Mutations in an antibody Fv against a bacterial YdhG-like domain-containing protein

The target was a bacterial YdhG-like domain-containing protein with this sequence: MNQDLQEYINTYGADIQNLFTELRKLIFQSVSTEIDKELWAKLPSFYVGKNFIRIIPFKDHINIEASAIMEHKKELDNFKLTPRGMLQLYAHQAIPYNVLQTILKKTLAG

The starting Fv, numbered sequentially along each chain, was: VH: QVQLKESGPGLVAPSQSLSITCTVSGFSLTSYAVNWIRQPPGKGLEWLGMIHSDGSTDYNSALKSRLSITKDNSKSQVFLKMNSLQTDDTARYYCARSLGPGPLKYIFEYWGQGTLVTVSA VL: DIQMTQTTSSLSASLGDRVTISCRASHDINNELNWYQQKPDGTLKLLIYYADVLNSGVPSRFSGSGSGTDYSLTISNLEQEDVATYFCQQGDVDPLTFGGGTKLEIK

A model of the two together, with the target as the first chain:
Amino acid sequence: MNQDLQEYINTYGADIQNLFTELRKLIFQSVSTEIDKELWAKLPSFYVGKNFIRIIPFKDHINIEASAIMEHKKELDNFKLTPRGMLQLYAHQAIPYNVLQTILKKTLAG
Amino acid sequence: QVQLKESGPGLVAPSQSLSITCTVSGFSLTSYAVNWIRQPPGKGLEWLGMIHSDGSTDYNSALKSRLSITKDNSKSQVFLKMNSLQTDDTARYYCARSLGPGPLKYIFEYWGQGTLVTVSA
Amino acid sequence: DIQMTQTTSSLSASLGDRVTISCRASHDINNELNWYQQKPDGTLKLLIYYADVLNSGVPSRFSGSGSGTDYSLTISNLEQEDVATYFCQQGDVDPLTFGGGTKLEIK
């Protein structure tokens, strides 16, 4: 993990750090190719070429930016989506691993 | 070094059209969105619209019927046109580059100095 | 449209003070809240994005906080260069909208 990214995430509570760690694992598991970089504008941002996933932590939740989220909106009925199409995951919610992995693979494949 | 600079007409008569050019350097218009924002004298900021890296546009719905934003990627220029000017369109007009792709497009990282446009008979 | 309200239009403080500037959105903006500084000559600068992320090159005495509809900018240890007008802006929905600004003066 990039050291600047680790320092940034360490400023958040343990529940958000744990959620971020699980999401990062899932992102790396969702590609067969190398992640080019993990940061943009101080934010966790995982790139394969021009395709990217952005993870934006807050005090009690994480927003996920991925281009394929809106295509799977119906499968995410139990979660809040922002008007900009970001998925909100609260620290106490179960991660929707199956649909999220599909979204991540599709987003990073282009 | 990222820079943006607005160039406009200064004085325009009512009912005429405004044309302002934003000349950019230090980045490619194919990689970043550019926004237009105005500020009437002594007042706050109003977002006018955005041209995306791919050339698509979004406009403030209150002004959409009068606005056109275009660009020339090879000349590093973004153009604002506003029709049917009235005196309350008097403002300093700014262009601004986005912070990055996706929802970072709505965050204005670098601003031009602004150009004053006065609409007066 | 989302209305952004900065109820304090003008604020006066002393060098070294800590001040807090408030910004309220009419609807939840999902932490899509940015802060800008406008110097007296009209130049604008991004300070903070996503409510609390400090932009590169901005002094650490600036900080942001908030969520939902209520946000704030805090400036600790005020310096003369902080004389400016501060605007909040939401990025959650079009049209992008700004607060009315808070003018900070040092007495």

All structures and effects described here were predicted, and none rests on a binding measurement.

Light-chain V93I was predicted to be harmless but no improvement, and the starting design was kept. Val93, in CDR-L3, rested against target Pro83, and isoleucine did the same. The extra methylene group found no new partner, which suggested that valine already supplied what this small hydrophobic contact could use.

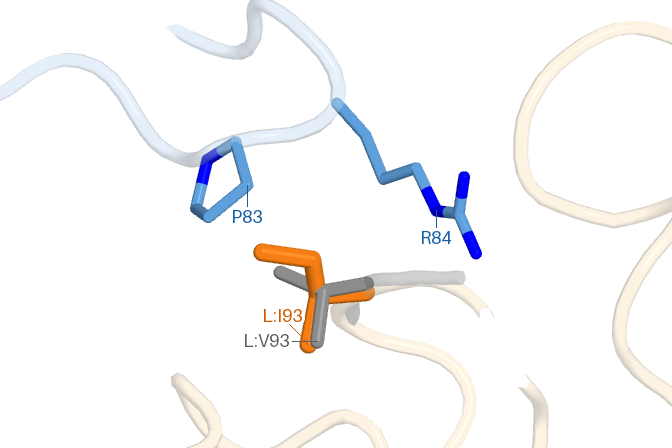
Light-chain V93I near target Pro83 and Arg84, with the old side chain in gray, the new one in orange and target residues in blue. Throughout, dashed lines are the polar contacts of just the one model drawn; a bond that most other predictions lack is treated as absent in the text.

Light-chain N31E+N55H was predicted to bind better and became the best design so far. In CDR-L1, Glu31 kept the contact that asparagine had made with target Phe58 and added a hydrogen bond to target His61, plausibly because its longer side chain brought an acceptor within reach. Position 55, in CDR-L2, only grazed target Lys42 before and after. The new hydrogen bond offered a possible explanation, but neither mutation was tested alone, and both were carried forward.

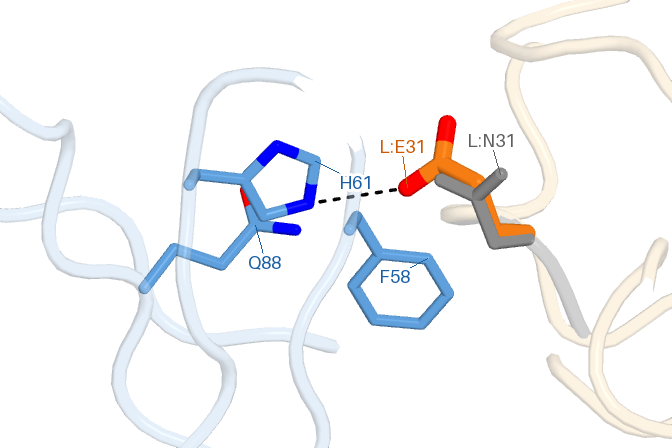
Light-chain N31E with target Phe58, His61 and Gln88.

The light-chain mutant Y49R+D94T scored far below the best design so far. Framework Tyr49 had lain against target Ala41 and Leu43 and hydrogen-bonded to the Ala41 backbone, while Asp94 in CDR-L3 had formed a salt bridge with target Arg84. The mutant could not be placed reliably on the target, so its contacts were unknown. Putting a charge on a nonpolar patch, removing a charge pair, or both could have been responsible.

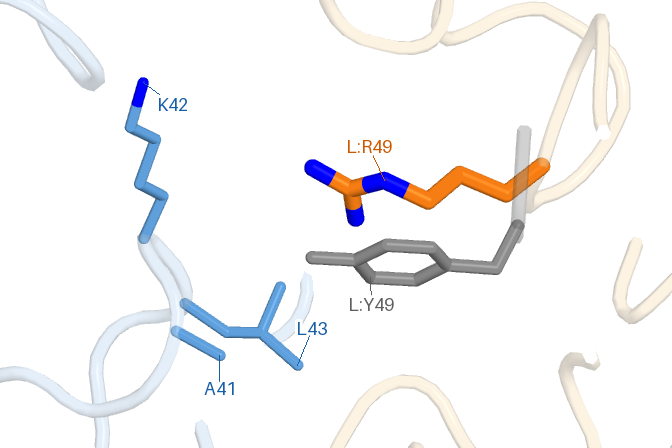
Light-chain Y49R beside target Ala41, Lys42 and Leu43.

Light-chain E32D was predicted to be helpful and joined the best design so far. Glu32, in CDR-L1, had touched target Met86, whereas the shorter aspartate made no consistent contact with the target. The contacts alone did not explain the gain, although drawing a carboxylate back from a nonpolar methionine may have been favorable.

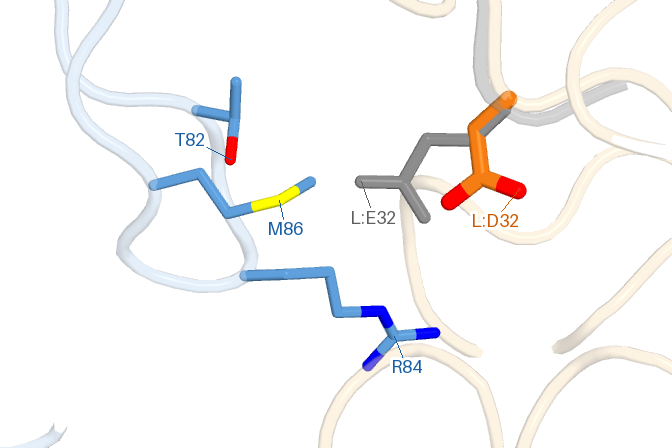
Light-chain E32D with target Thr82, Arg84 and Met86.

With light-chain G91S, the design scored level with the best so far, and glycine was retained. This CDR-L3 position hydrogen-bonded to target Arg84 through its backbone, which serine could do equally well. Heavy-chain Tyr106 lost its own hydrogen bond to that arginine at no evident cost, suggesting that the bond was dispensable.

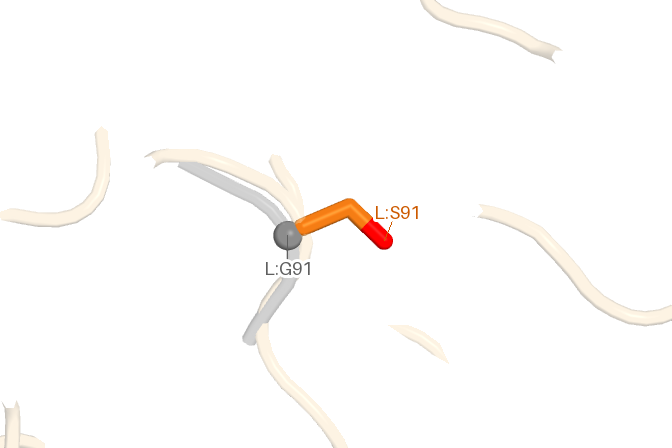
Light-chain G91S, with no target residue near enough to be drawn.

Heavy-chain P103K scored above the best design so far and was carried forward. Pro103, in CDR-H3, had nestled against target Glu65, Arg84 and Met86. Lysine preserved that packing, formed a hydrogen bond from its own backbone to Glu65, and also bonded to the backbone of Arg84. Proline has no amide hydrogen and no polar side chain, so the gain probably came from supplying donors where the target had acceptors available.

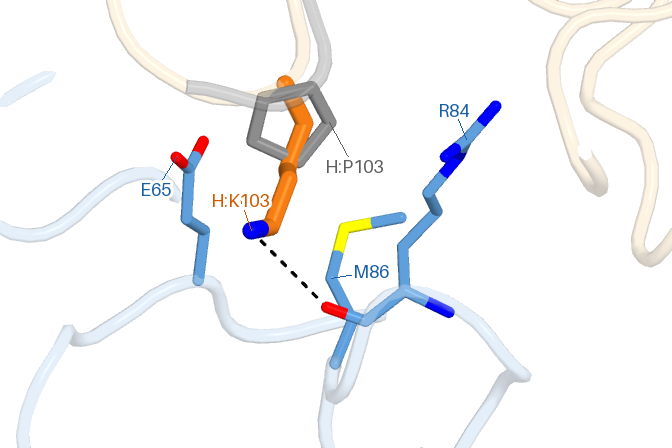
Heavy-chain P103K among target Glu65, Arg84 and Met86.

The combination heavy-chain Y106E + light-chain E31H was expected to hurt badly and was dropped. In CDR-H3, Glu106 stayed against target Arg84 and replaced the tyrosine's hydrogen bond with a salt bridge. Light-chain His31 still touched target Phe58 but no longer bonded to target His61. Elsewhere, heavy-chain Pro101 gained contact with target Tyr47, and light-chain Tyr50 parted from target Phe58. The loss could not be assigned to either mutation, but a new salt bridge was clearly no guarantee of a better design.

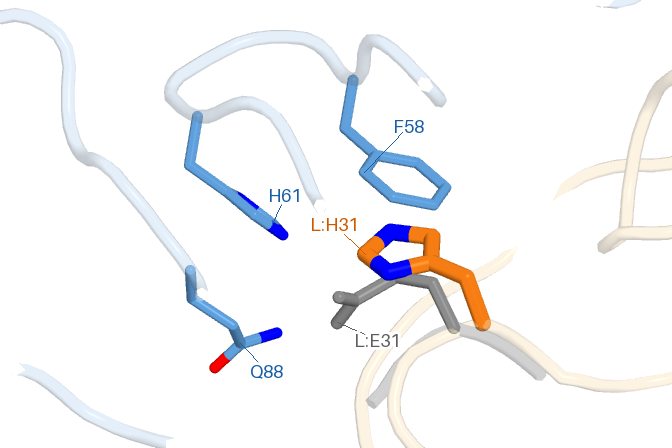
Light-chain E31H with target Phe58, His61 and Gln88.

Heavy-chain Y106L was predicted to be harmless, with no gain to carry forward. Leucine leaned on target Arg84 without the tyrosine's hydrogen bond, and heavy-chain Pro101 again reached target Tyr47. As with light-chain G91S, the bond appeared to matter little, and nonpolar contact with the arginine seemed sufficient.

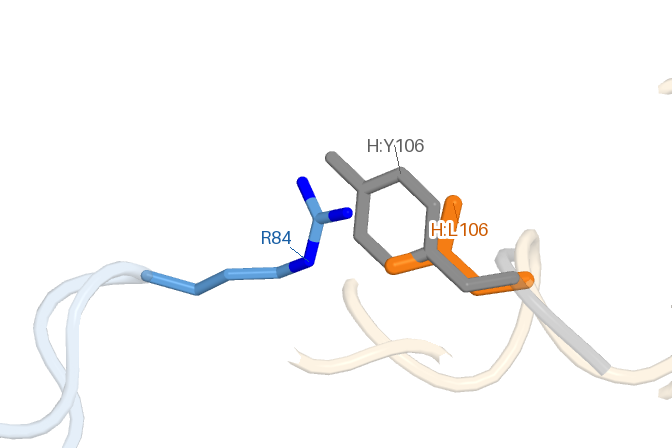
Heavy-chain Y106L next to target Arg84.

The light-chain Y50K mutant was predicted to bind far worse than the best design so far. Tyr50, in CDR-L2, had covered target Leu43, Ile56 and Phe58, while lysine found no lasting partner. A broad aromatic ring suits such a hydrophobic patch, and a flexible chain with a charged tip probably could not cover it without an unfavorable loss of hydration.

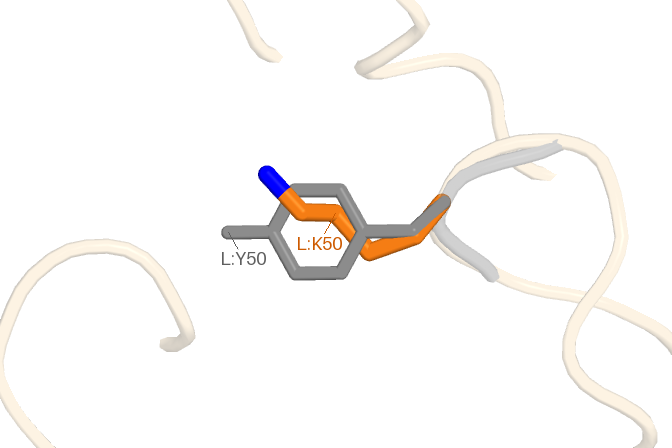
Light-chain Y50K, with the old binder superimposed on the new pose and no target residue close enough to be drawn.

Heavy-chain G100V was predicted to be very harmful. Gly100, in CDR-H3, had only brushed target Trp40, and valine only brushed target Arg54. The larger changes fell on its heavy-chain neighbors: Leu99 lost its backbone hydrogen bond to target Trp40, Pro101 left target Phe52, and Leu104 came away from Trp40. Glycine probably allowed a loop shape or a close approach that a branched side chain could not.

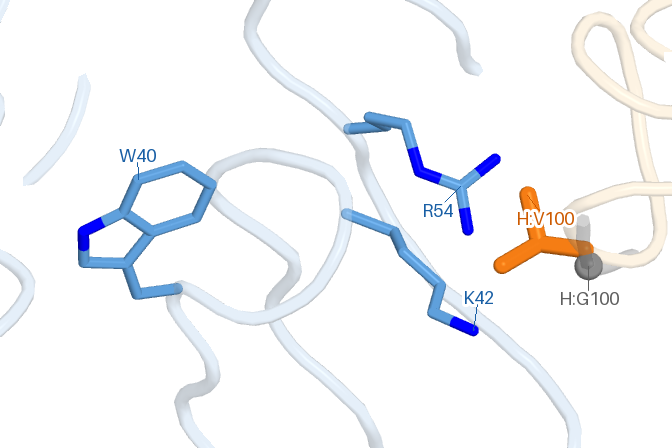
Heavy-chain G100V with target Trp40, Lys42 and Arg54.

Heavy-chain Y106R scored far below the best design so far. In place of the tyrosine's packing and hydrogen bond, it set a positive charge close to target Arg84. Because leucine had been tolerated here, repulsion was a likelier cause than the missing bond. Glutamate had been tried only alongside another mutation, so the value of a negative charge remained open.

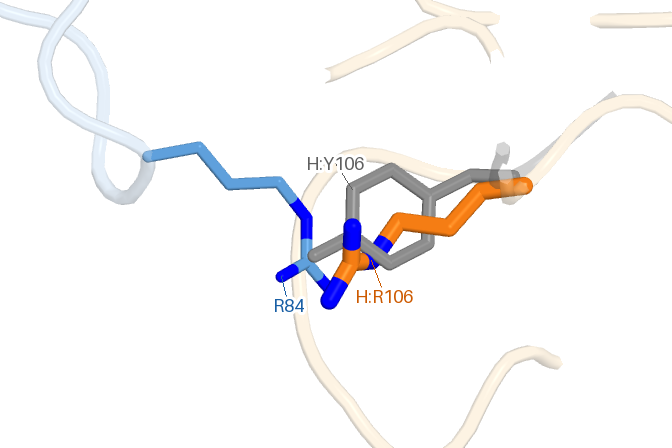
Heavy-chain Y106R beside target Arg84.

The mutant heavy-chain L99A + light-chain H55D was predicted to bind worse and was set aside. In CDR-H3, Ala99 kept the backbone hydrogen bond to target Trp40 but lost the contact that the longer leucine had made with target Ala41. Light-chain position 55 remained at the fringe of target Lys42. The lost packing was a plausible cause, though this mutant alone could not separate the two mutations.

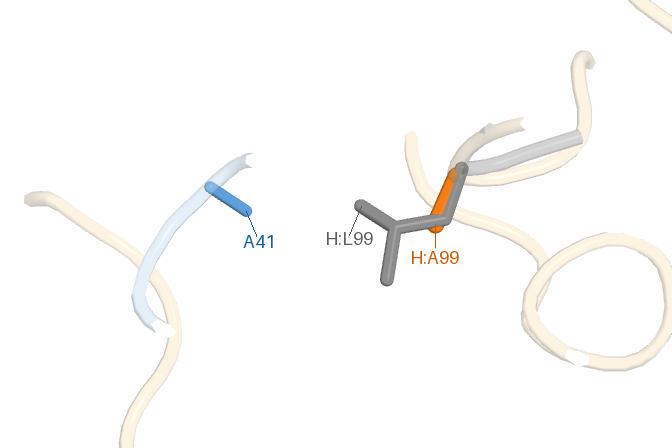
Heavy-chain L99A near target Ala41.

Together, heavy-chain K103W + light-chain Y49W were expected to hurt severely. Heavy-chain Trp103 still lay against target Glu65, Arg84 and Met86 and kept its backbone bond to Glu65, but lacked the lysine's bond to the Arg84 backbone. Light-chain Trp49 stayed on target Ala41 and Leu43 without the tyrosine's bond to the Ala41 backbone, and light-chain Tyr50 lost touch with target Phe58. The bulkier rings thus kept their own packing while giving up polar contacts, and either could have caused the decline.

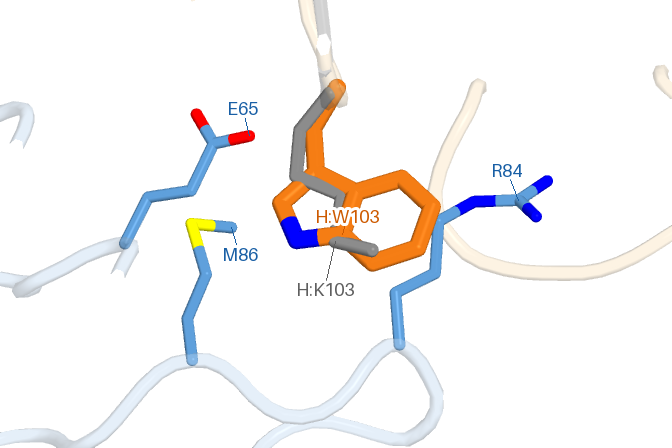
Heavy-chain K103W among target Glu65, Arg84 and Met86.

On its own, light-chain H55D was predicted to be neutral, and histidine stayed. Both side chains made only glancing contact with target Lys42, and aspartate formed no salt bridge to it. This result pointed to heavy-chain L99A, and its lost contact with target Ala41, as the likely source of the decline when the two were combined.

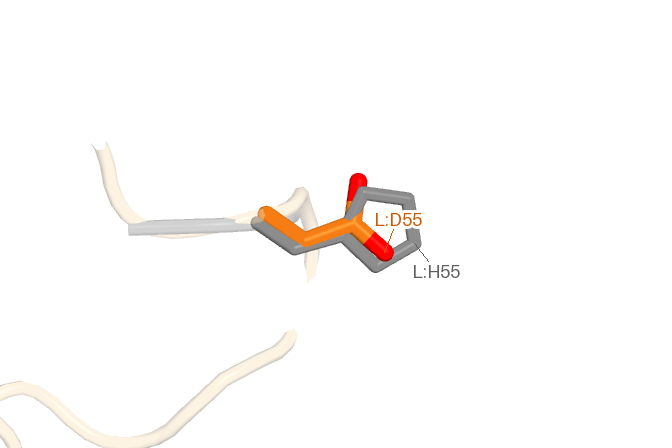
Light-chain H55D, with no target residue within drawing range.

Light-chain D28E scored about the same as the best design so far and was not adopted. Asp28, in CDR-L1, had formed a salt bridge with target Lys80, whereas glutamate held no stable contact despite having the same charge. The bridge apparently contributed little, as is common when water competes for both partners.

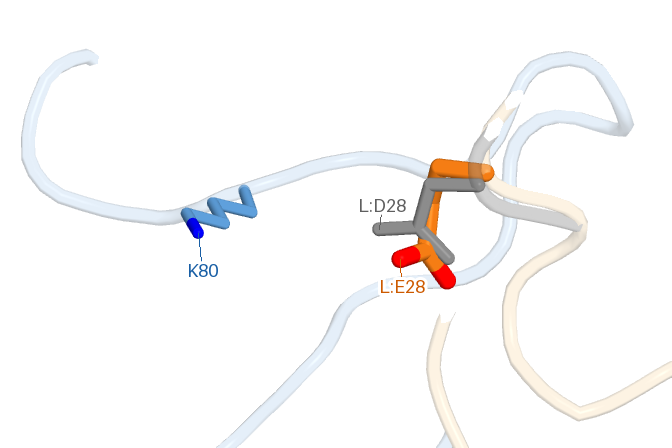
Light-chain D28E near target Lys80.

With light-chain L96F, the Fv was predicted to bind much worse. Leu96, in CDR-L3, had scarcely reached target Arg84, and phenylalanine made no persistent contact. However, light-chain Asp92 lost its backbone hydrogen bond to Arg84, light-chain Asp94 lost its salt bridge to the same residue, and light-chain Tyr50 separated from target Phe58. The larger ring may have displaced the loop that held the arginine.

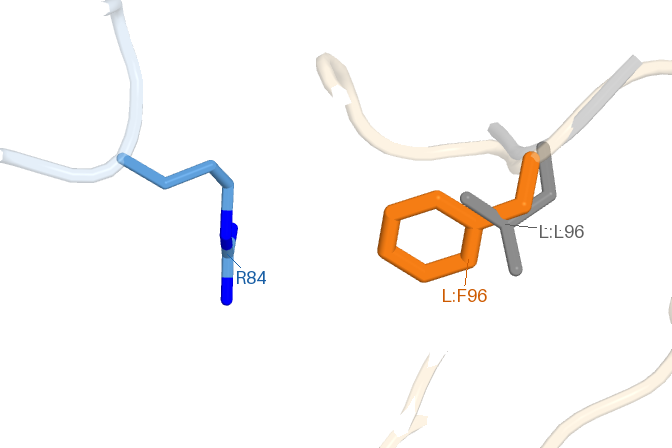
Light-chain L96F with target Arg84.

Heavy-chain Y32F + light-chain E31R was predicted to be harmful. In CDR-H1, Phe32 sat against target Trp40 as tyrosine had. Light-chain Arg31 kept contact with target Phe58 but gave up the hydrogen bond to target His61. Both mutants that replaced Glu31 had now lost this bond and scored lower, which was consistent with a useful role for it, although each carried a second mutation.

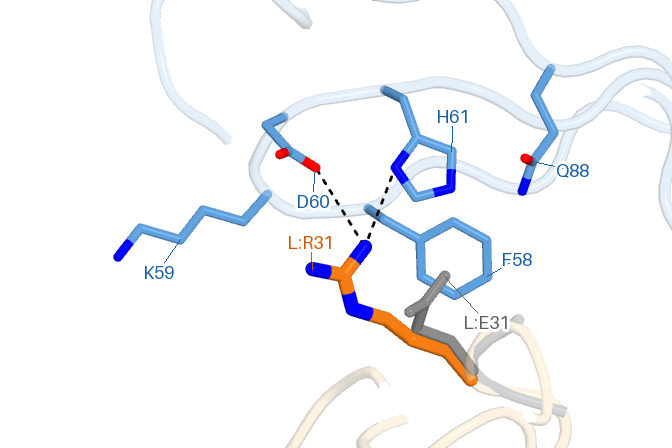
Light-chain E31R with target Phe58, Lys59, Asp60, His61 and Gln88.

Heavy-chain Y32L was expected neither to help nor to hurt, and tyrosine was kept. Leucine only skimmed target Trp40, against which the aromatic ring had rested. Since neither the ring nor its hydroxyl seemed necessary, light-chain E31R became the likelier cause of the preceding decline.

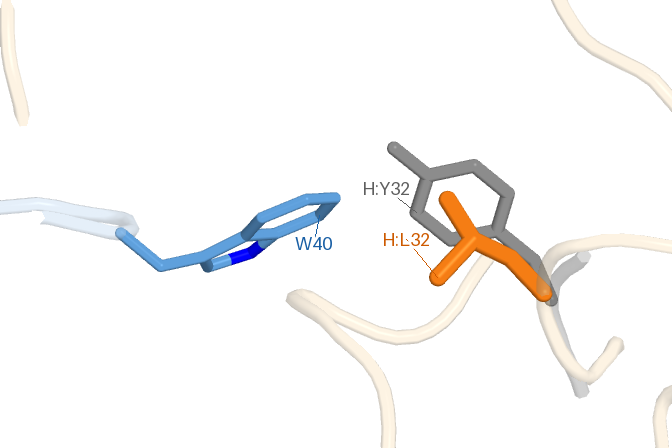
Heavy-chain Y32L beside target Trp40.

The best design overall carried light-chain N31E+E32D+N55H and heavy-chain P103K. It was predicted to bind far better than the starting Fv, and its interface was modelled with confidence. Its sequence was: VH: QVQLKESGPGLVAPSQSLSITCTVSGFSLTSYAVNWIRQPPGKGLEWLGMIHSDGSTDYNSALKSRLSITKDNSKSQVFLKMNSLQTDDTARYYCARSLGPGKLKYIFEYWGQGTLVTVSA VL: DIQMTQTTSSLSASLGDRVTISCRASHDINEDLNWYQQKPDGTLKLLIYYADVLHSGVPSRFSGSGSGTDYSLTISNLEQEDVATYFCQQGDVDPLTFGGGTKLEIK

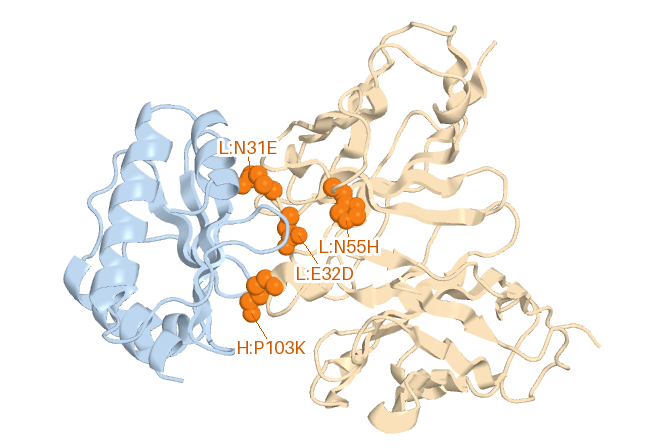
The whole final complex, with the target in pale blue, the binder in pale orange and the side chains that differ from the start as orange spheres.

Taken together, the predictions favored a binder that covered the target's hydrophobic surfaces and surrounded target Arg84. They called for an aromatic side chain such as tyrosine at light-chain position 50, over target Leu43, Ile56 and Phe58, and probably a leucine-sized one at heavy-chain position 99, against target Ala41. Hydrogen-bonding lysine was preferred to proline at heavy-chain position 103, and the shorter aspartate to glutamate at light-chain position 32. Light-chain Glu31 facing target His61, light-chain Tyr49 on target Ala41 and light-chain Asp94 paired with target Arg84 also appeared worth keeping, on evidence from combined mutations only. Heavy-chain position 106 accepted tyrosine or leucine, while the single changes at heavy-chain position 32 and light-chain positions 28, 55, 91 and 93 made little difference.

The predictions disfavored a positive charge at heavy-chain position 106 or light-chain position 50. They also disfavored added bulk at heavy-chain Gly100 and light-chain Leu96, which hardly met the target themselves but seemed to let their neighbors engage target Trp40 and Arg84.